An antibody Fv against a glutaredoxin domain: design review

Target, the glutaredoxin domain-containing protein from Rhodosorus marinus: MARQVERKDEESIEEWIERVVKENAVVVYSKTYCPYCTMAKNEISAVRDVAGFKGAVIFEIDRMRDGNRIQQALAKKTGRRTVPNVFVNGKSVGGGDDVVRLSRTHKLSPMIRDAVSAVSVSA
Starting antibody, heavy variable domain then light variable domain: VH: QVQLVQSGAEVKKPGSSVKVSCKASGGSFSRLLLSWVRQAPGQGLEWMGRIFPLFDITNYAQKFQGRVTITADKSTSTAYMELSSLRSEDTAVYYCAREVFSREYDTLTIDYWGQGTLVTVSS VL: DIQMTQSPSSVSASVGDRVTITCRASQGNLNRLAWYQQTPGKAPKLLIYAASNLQSGVPSRFSGSGSGTDFTLTISSLQPEDFATYYCQQFPGDPGTFGPGTKVDIK

In silico complex, binder last:
């Protein structure tokens, strides 16, 4: 079960996405059967050199009743219709290819470090 | 080009289990998305479940949840499907198959099938 | 769960005939529909993916159309090798459900 990241009764899908990506260092919108989603999640889970980072908040939207509506809202917000859709420090970093590129160019860990710091301060 | 070669036909008694193997070649086994589909004599196709061997991620159709176990052995490039508590209505040809994800269309299809394994359940 | 229907359940046709097979999903599936051909004694073969896209190596006489809940597979000029059963499969979120099949008999 994800932390207390569930959508509130009065909260639109768009408001929920805005809140969740702001409140959490790394958020991944994913489907369980998508190989690119699995690659992104694996690259993120391999980040071990950031103190206080406990992994991404992951939404498997193929298992959620509102999954198609969530994907449509993400497309409107980011211009990306596909999964995975990855946010670090409240900002869209793209899909699976983008996460792999950030990891291979040694930019992923620093970005996650900044994100962890930002979430700790704003709490 | 991937090739999927399945184990031979089996005759089983009611109440027993069967384990069918599917050896993959011609690709990166751990990155394949492998599924199992069965077909009773004269009947249609039933999707049973899938495995993504790289992360040992499985998904099962609700009908088979609790009776089916899908596993993979990366060292031998072989997937397995085990069906327990066999009944006469489990008599079928069991296919392993490769699922492919289309990023462009956000869909999953089966583009290659093994030769099938007949499992007969009789007293 | 999404239920799939196909019609007709069977059809008898002559070589050269145009054959149309329909598939209906109980809920919309974002055009994530595939068509498979299965000849007797063989494994199924992918024909059409994402409702209308022809799989590589499949003859151009096969085409798919439709959207939402209603989809068709058309064989523009039936050939002797097209004697088979045809299945649709939908994919909304979790792995989809196959339709019950349509048997095409060649006279």
């Amino acid at each position: 079960m994800a932390r207390q990241v569930e959508r509130k009764d009065e909260e639109s899908i768009e408001e929920w996405i805005e809140r969740v990506v702001k409140e959490n260092a790394v958020v991944v919108y994913s489907k369980t059967y998508c190989p690119y989603c699995t690659m992104a999640k694996n690259e993120i889970s391999a980040v071990r050199d950031v103190a206080g980072f406990k992994g991404a908040v992951i939404f498997e939207i193929d298992r959620m009743r509102d999954g198609n509506r969530i994907q449509q809202a993400l497309a409107k917000k980011t211009g990306r219709r596909t999964v995975p859709n990855v946010f670090v420090n409240g900002k869209s970093v793209g899909g699976g290819d983008d996460v792999v590129r950030l990891s291979r160019t040694h930019k992923l860990s620093p970005m996650i470090r900044d994100a962890v710091s930002a979430v700790s301060v704003s709490a | 080009q991937v090739q999927l070669v399945q184990s031979g036909a089996e005759v089983k008694k009611p109440g027993s289990s069967v384990k069918v193997s599917c050896k993959a070649s011609g690709g990166s086994f751990s990155r394949l998305l492998l599924s199992w589909v069965r077909q009773a004599p004269g009947q249609g196709l039933e999707w049973m479940g899938r495995i993504f061997p790289l992360f040992d991620i499985t998904n099962y159709a609700q009908k088979f949840q609790g009776r089916v176990t899908i596993t993979a052995d990366k060292s031998t490039s072989t997937a397995y499907m085990e069906l327990s508590s066999l009944r006469s209505e489990d008599t079928a040809v069991y296919y392993c198959a490769r699922e492919v994800f289309s990023r462009e269309y956000d869909t999953l299809t089966i583009d290659y099938w093994g030769q099938g394994t007949l499992v007969t359940v009789s007293s | 769960d999404i239920q799939m229907t196909q019609s007709p359940s069977s059809v008898s046709a002559s070589v050269g005939d145009r054959v149309t097979i329909t598939c209906r999903a109980s809920q919309g599936n974002l055009n994530r529909l595939a068509w498979y051909q299965q000849t007797p004694g063989k494994a199924p073969k992918l024909l059409i993916y994402a409702a209308s896209n022809l799989q590589s190596g499949v003859p151009s006489r096969f085409s798919g159309s439709g959207s939402g809940t209603d989809f068709t597979l058309t064989i523009s000029s039936l050939q002797p090798e097209d004697f088979a059963t045809y299945y649709c499969q939908q994919f909304p979120g979790d792995p989809g459900t196959f339709g019950p099949g349509t048997k095409v008999d060649i006279k």

Residues are numbered sequentially along each chain, so antibody positions may differ from standard schemes. Glutaredoxins are redox enzymes, and their active site commonly contains a Cys-Pro-Tyr-Cys motif, found here at target residues 34 to 37. The starting antibody was modelled on the surface around that motif, where target Tyr33, Pro35, Tyr36 and Thr38 lie among charged residues such as Lys31, Glu43 and Asp97. Its heavy chain supplied most of the contacts. From CDR-H2, Phe52 and Phe55 reached Thr38; from CDR-H3, Phe101 covered Tyr33 to Tyr36, Arg103 paired with Asp97, and Asp106 paired with Lys31. The light chain added Phe91 against Tyr33, while its Arg32 sat near Lys31, a like charge.

The structures are predictions, and each verdict on binding is also computed, from how a structure prediction model scored the interface; nothing here was measured. Each candidate was compared with the best design so far.

1. The first candidate carried heavy R50I, a swap in CDR-H2. Arg50 had lain against target Tyr33. The candidate ranked worse in the predictions, so the starting antibody remained the best design so far. The model did not place Ile50 with confidence, so its contacts cannot explain the result. The swap did remove a long, charged side chain from beside an aromatic residue, which may have mattered.

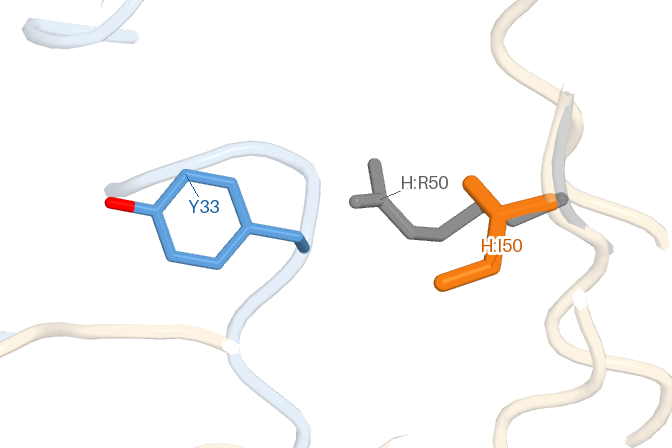
Heavy R50I near target Tyr33, with the old side chain in gray, the new one in orange and the target in blue; the variant is laid onto the earlier pose. These views use one predicted model apiece and draw its polar contacts as dashes; the text follows the consensus of the predictions, so the two can differ.

2. The next candidate combined heavy F55Y/light D94T. Phe55, in CDR-H2, had packed against target Thr38 and Asn42; Asp94, in CDR-L3, had only grazed Asp62. The pair was predicted to be beneficial and became the best design so far. Tyr55 now touched Met39 and Asn42 and hydrogen-bonded to Glu43, while Thr94 hydrogen-bonded to Arg63. The whole pose also shifted: heavy Phe52 gained Met39, heavy Asp106 exchanged a hydrogen bond to Gln71 for one to Tyr33, and light Arg32 gained one to Tyr33. The added polar contacts probably helped, but the two swaps were not separated.

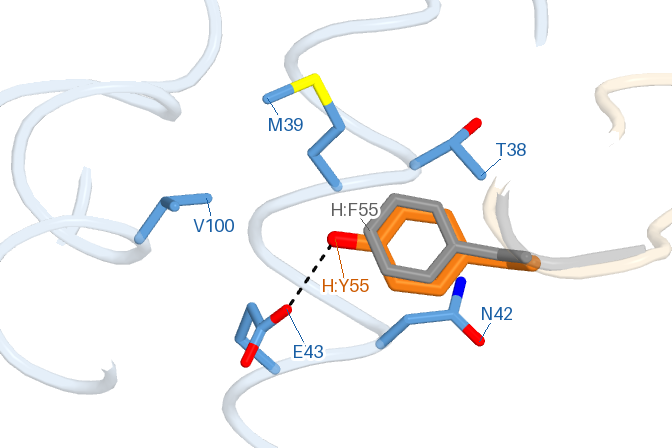
Heavy F55Y with target Thr38, Met39, Asn42, Glu43 and Val100, the old binder laid onto the new pose.

3. Heavy D106E came next, in CDR-H3. Asp106 had packed on target Lys31 and Tyr33, formed a salt bridge with Lys31, and hydrogen-bonded to Tyr33 through both its backbone and its side chain. Predicted affinity was much higher with glutamate, and this candidate became the best design so far. Glu106 kept the salt bridge and the backbone hydrogen bond, and its side chain added hydrogen bonds to Gln71 and to the backbone of Val83, along with packing on Thr82. The likely reason is length: glutamate has the same charge on a longer side chain.

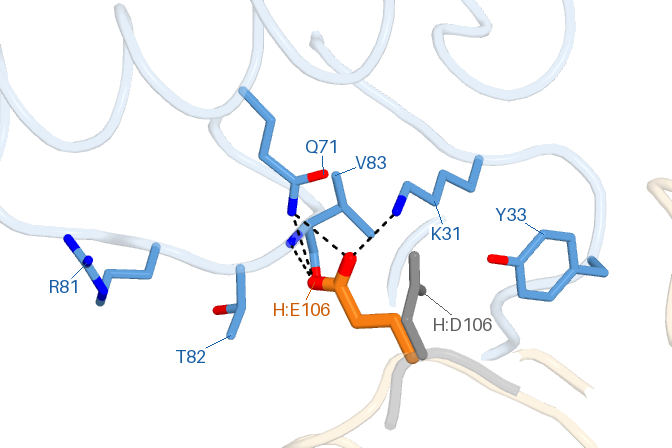
Heavy D106E with target Lys31, Tyr33, Gln71, Arg81, Thr82 and Val83.

4. Heavy F101Y altered the centre of CDR-H3, where Phe101 had packed across target Tyr33, Cys34, Pro35 and Tyr36. The predicted effect was neutral, and the best design so far stayed as it was. Tyr101 covered the same four residues. Both side chains are aromatic and of similar size, which probably explains why the extra hydroxyl made little difference.

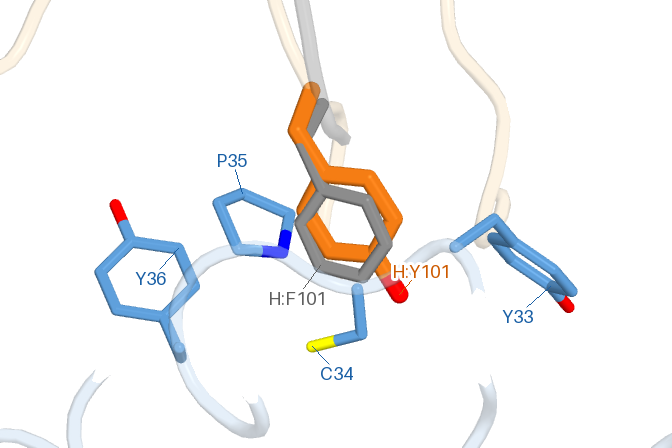
Heavy F101Y with target Tyr33, Cys34, Pro35 and Tyr36.

5. Heavy F101L/R103L changed two CDR-H3 residues together. Phe101 had the contacts just described; Arg103 had packed on and hydrogen-bonded to target Tyr36 and formed a salt bridge with Asp97. The candidate ranked far worse and was dropped. Neither leucine was placed with confidence. Losing an aromatic ring and a positive charge together would plausibly weaken binding at this site, but the pair does not show which loss mattered more.

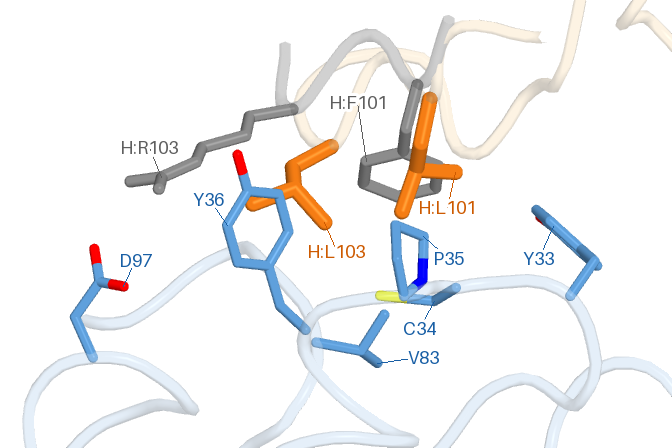
Heavy F101L/R103L with target Tyr33, Cys34, Pro35, Tyr36, Val83 and Asp97, the variant laid onto the earlier pose.

6. Heavy Y55T/R103K paired a CDR-H2 swap with one in CDR-H3. Tyr55 had touched target Met39 and Asn42 and hydrogen-bonded to Glu43, while Arg103 had held Tyr36 and Asp97. The double swap was predicted to be strongly deleterious, leaving the best design so far in place. Thr55 touched only Thr38. Lys103 still packed on Tyr36 but no longer paired with Asp97, and it lay near Arg80, a like charge. The backbone hydrogen bond from heavy Glu106 to Tyr33 also disappeared. The smaller side chain at 55 and the lost salt bridge at 103 are both plausible causes, and this candidate cannot divide the blame.

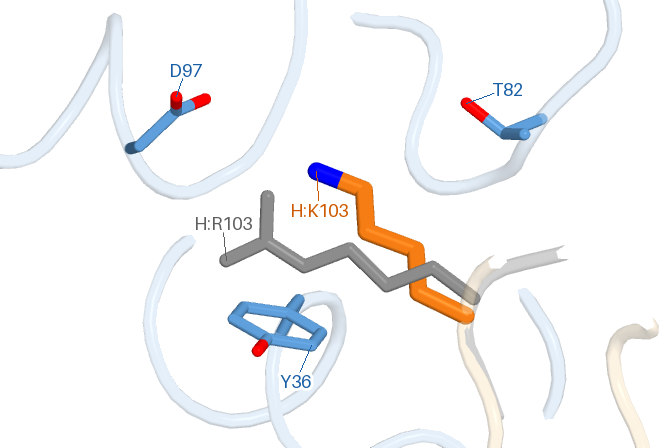
Heavy R103K, from the Y55T/R103K candidate, with target Tyr36, Thr82 and Asp97.

7. Light R32M replaced a CDR-L1 arginine that had hydrogen-bonded to target Tyr33. This swap was predicted to strengthen binding, and the candidate became the best design so far. Met32 gave up the hydrogen bond and packed on Tyr33 instead. An uncharged, largely nonpolar side chain may simply suit a spot beside an aromatic residue and close to Lys31 better than a second positive charge does.

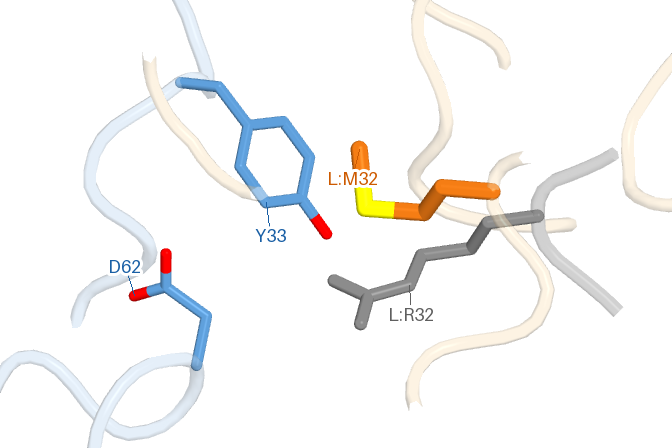
Light R32M with target Tyr33 and Asp62.

8. Heavy Y55Q returned to CDR-H2, this time alone. Tyr55 now packed on target Thr38, Met39 and Asn42 and hydrogen-bonded to Glu43. Predicted affinity was far lower with glutamine, so the swap was not kept. Gln55 still touched Met39 and Asn42, but the contact with Thr38 and the hydrogen bond to Glu43 were gone. Glutamine is polar yet lacks an aromatic ring, so polarity alone was probably not enough here.

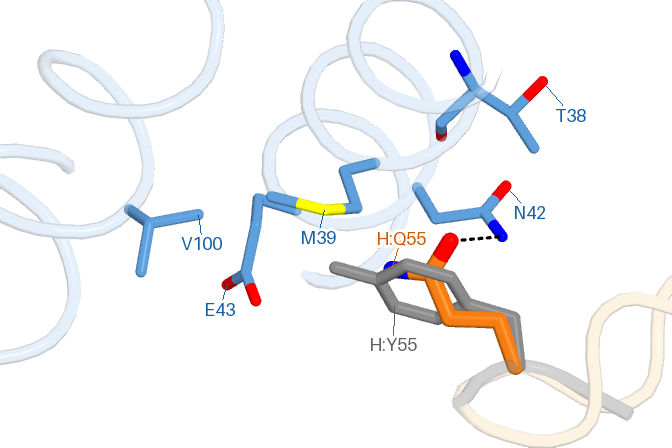
Heavy Y55Q with target Thr38, Met39, Asn42, Glu43 and Val100.

9. Light P95T fell in CDR-L3, at a residue with no lasting contact with the target. The candidate ranked about level with the best design so far, which was retained. Thr95 made no steady contact either, although neighbouring light Thr94 now packed on target Thr32. A position this far from the target would be expected to have little direct influence.

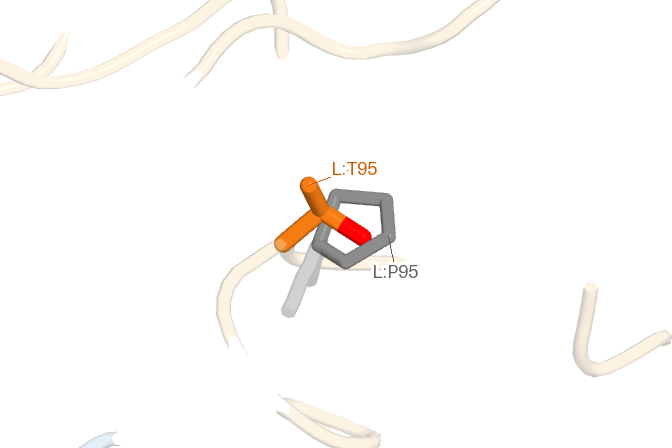
Light P95T, with no target residue close enough to be drawn.

10. Heavy I57T/F101Y joined a CDR-H2 swap to the CDR-H3 swap seen earlier. Ile57 had made only marginal contact with target Thr38 and Asn42, while Phe101 had covered Tyr33 to Tyr36. Together they were predicted to be neutral, and neither was carried forward. Thr57 packed on Thr38, and Tyr101 again touched all four of the residues phenylalanine had. Keeping an aromatic ring at 101 probably preserved the main contact, while the small gain at 57 brought no clear benefit.

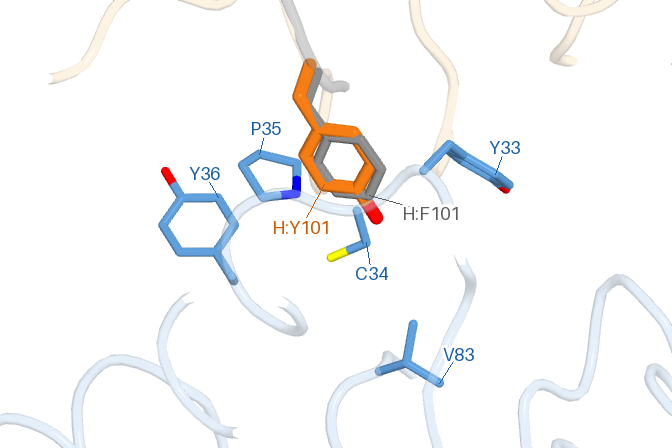
Heavy F101Y, from the I57T/F101Y candidate, with target Tyr33, Cys34, Pro35, Tyr36 and Val83.

11. Light N31Y put a large aromatic residue into CDR-L1, where Asn31 had no steady contact with the target. The predicted effect was negligible, and the best design so far did not change. Tyr31 found no steady contact either. Size and aromaticity seem to offer little where the side chain does not meet the target.

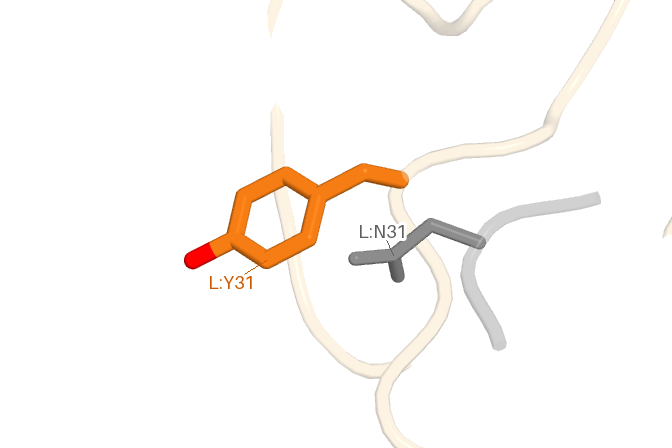
Light N31Y, with no target residue close enough to be drawn.

12. Heavy E99D shortened an acidic residue near the start of CDR-H3, one that had no steady contact with the target. Binding was predicted to be essentially unchanged, and the swap was not adopted. Asp99 likewise stayed out of contact. The charge was the same before and after, and no target partner was there to notice the difference in length.

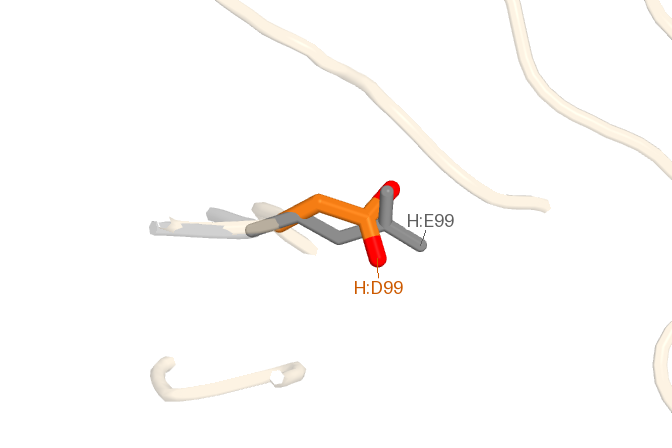
Heavy E99D, with no target residue close enough to be drawn.

13. Heavy E106G/light M32L changed both chains. Glu106 had held target Lys31, Tyr33, Gln71, Thr82 and Val83, and Met32 had packed on Tyr33. The candidate was predicted to bind far more weakly, so the best design so far stood. Gly106 only brushed Thr82, and Leu32 only approached Lys31. The pose shifted, costing heavy Phe52 its contacts with Pro35 and Thr38, while heavy Arg50 gained Pro35 and a hydrogen bond to the backbone of Tyr33. Glycine has no side chain to replace the lost salt bridge, a likely contributor, though the effect of M32L was not isolated.

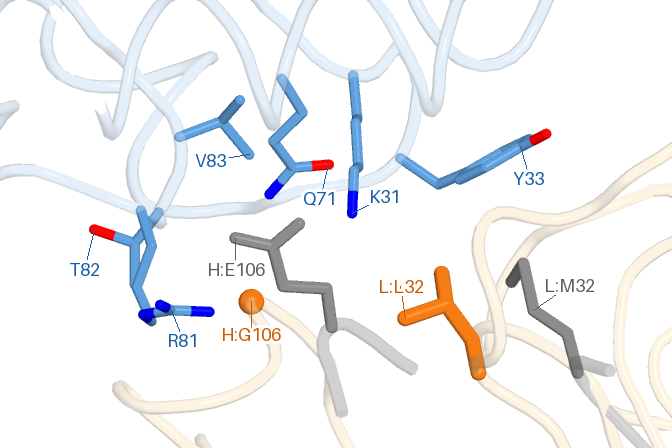
Heavy E106G/light M32L with target Lys31, Tyr33, Gln71, Arg81, Thr82 and Val83.

14. Heavy R31V removed a charge from CDR-H1, where Arg31 had packed on target Met39. The outcome was predicted to be neutral, and arginine stayed. Val31 made no steady contact. The contact with Met39 therefore appears to have contributed little, perhaps because other heavy-chain residues also cover that methionine.

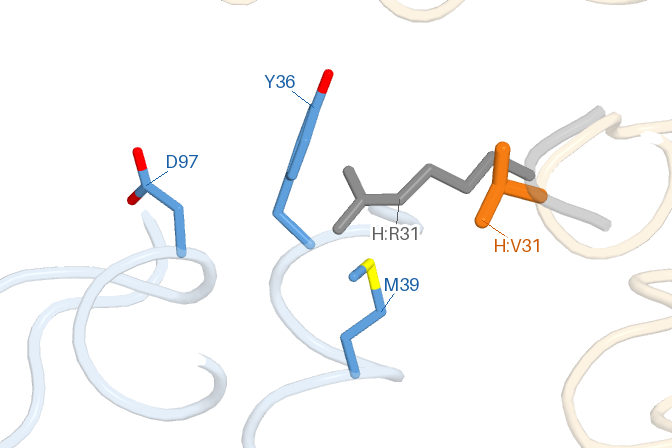
Heavy R31V with target Tyr36, Met39 and Asp97.

15. Heavy L108P altered the far end of CDR-H3, where Leu108 had packed on target Tyr33. The predicted effect was strongly negative, and the candidate was set aside. Pro108 still packed on Tyr33, and the only recorded loss was heavy Tyr55's contact with Thr38, so the contacts do not account for so large a drop. Proline restricts the backbone, which may have disturbed the loop, but that remains a guess.

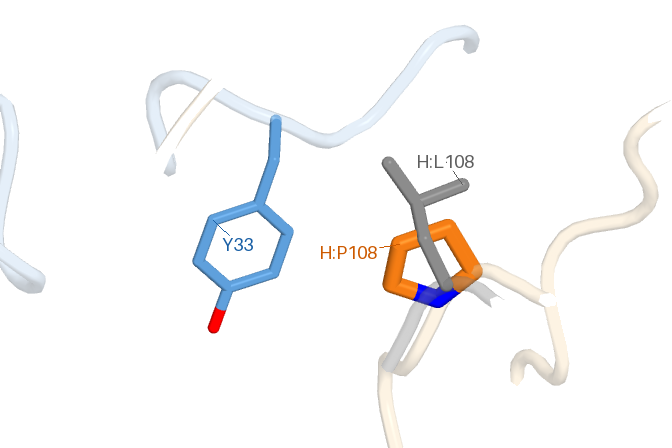
Heavy L108P with target Tyr33.

16. Heavy I57A trimmed the CDR-H2 residue that had only grazed target Thr38 and Asn42. The candidate ranked about the same as the best design so far, which was kept. Ala57 barely reached Thr38, and heavy Tyr55 lost its contact with that threonine too. Since the original side chain touched so little, there was probably not much to lose by shortening it.

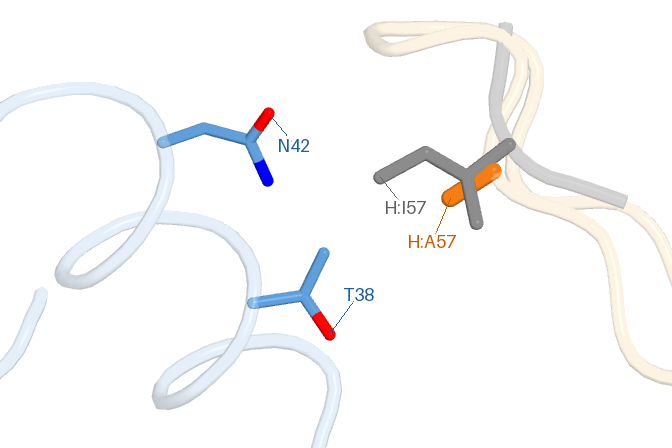
Heavy I57A with target Thr38 and Asn42.

17. Heavy R31A/L33F changed two CDR-H1 residues. Arg31 had packed on target Met39 and Leu33 on Pro35. The pair was predicted to be neutral, and neither swap was taken up. Ala31 only skimmed Pro35, whereas Phe33 kept Pro35 and added Tyr33. The larger ring found more surface, but with no clear predicted gain; any small opposing effects of the two swaps would be hidden here.

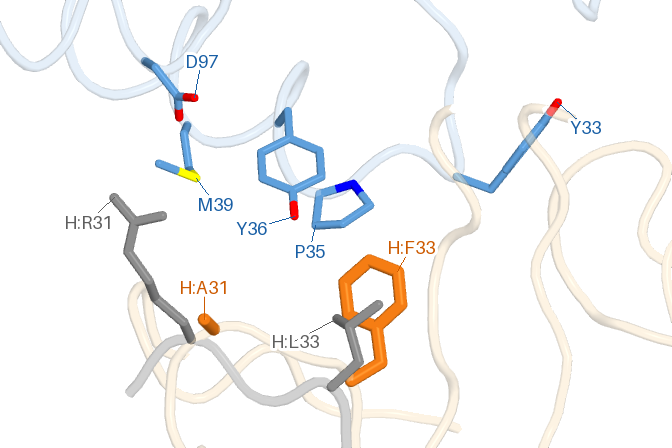
Heavy R31A/L33F with target Tyr33, Pro35, Tyr36, Met39 and Asp97.

The best design overall was the one reached with light R32M. It carries heavy F55Y/D106E and light D94T/R32M, and it ranked far better than the starting antibody in the predictions.

Final antibody, heavy variable domain then light variable domain: VH: QVQLVQSGAEVKKPGSSVKVSCKASGGSFSRLLLSWVRQAPGQGLEWMGRIFPLYDITNYAQKFQGRVTITADKSTSTAYMELSSLRSEDTAVYYCAREVFSREYETLTIDYWGQGTLVTVSS VL: DIQMTQSPSSVSASVGDRVTITCRASQGNLNMLAWYQQTPGKAPKLLIYAASNLQSGVPSRFSGSGSGTDFTLTISSLQPEDFATYYCQQFPGTPGTFGPGTKVDIK

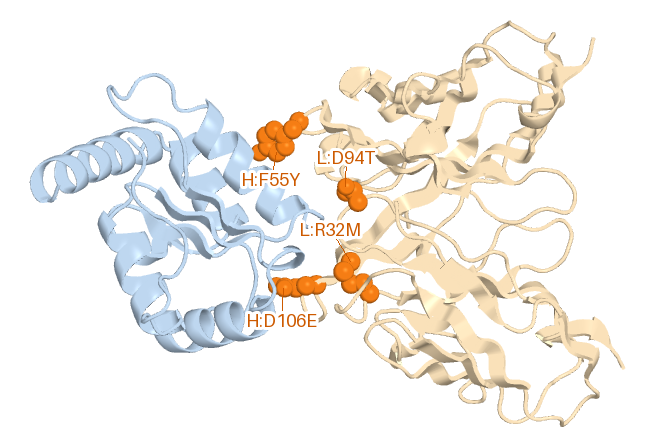
The whole final complex, with the target in pale blue, the antibody in pale orange and the side chains that differ from the start as orange spheres.

For this target, the predictions favor a heavy chain that surrounds Tyr33 to Met39 with aromatic side chains and places charges at the edges. Heavy 106 wants a long acidic side chain: glutamate ranked far above aspartate, and the candidate with glycine fell sharply, though it also changed the light chain. Heavy 55 favors tyrosine. Glutamine alone was strongly unfavorable, and threonine failed in company with R103K; tyrosine's edge over phenylalanine was never separated from light D94T. Heavy 101 accepts phenylalanine or tyrosine, while leucine was tried only in a failing pair. Heavy 103 is probably best left as arginine, facing Tyr36 and Asp97, though both of its replacements were tested alongside other swaps.

Light 32 favors methionine over arginine beside Tyr33; leucine there remains unresolved. Heavy 108 should stay leucine rather than proline, for reasons the contacts do not reveal. Arginine was preferred to isoleucine at heavy 50, but only in the starting antibody. Heavy Phe52, which touches Pro35, Thr38 and Met39, was never varied.

Heavy 31, 33, 57 and 99 and light 31 and 95 look tolerant of the swaps tried, so they offer freedom more than predicted affinity. What to avoid is shortening the acid at heavy 106, giving up the aromatic ring at heavy 55, putting proline at heavy 108, or returning a positive charge to light 32.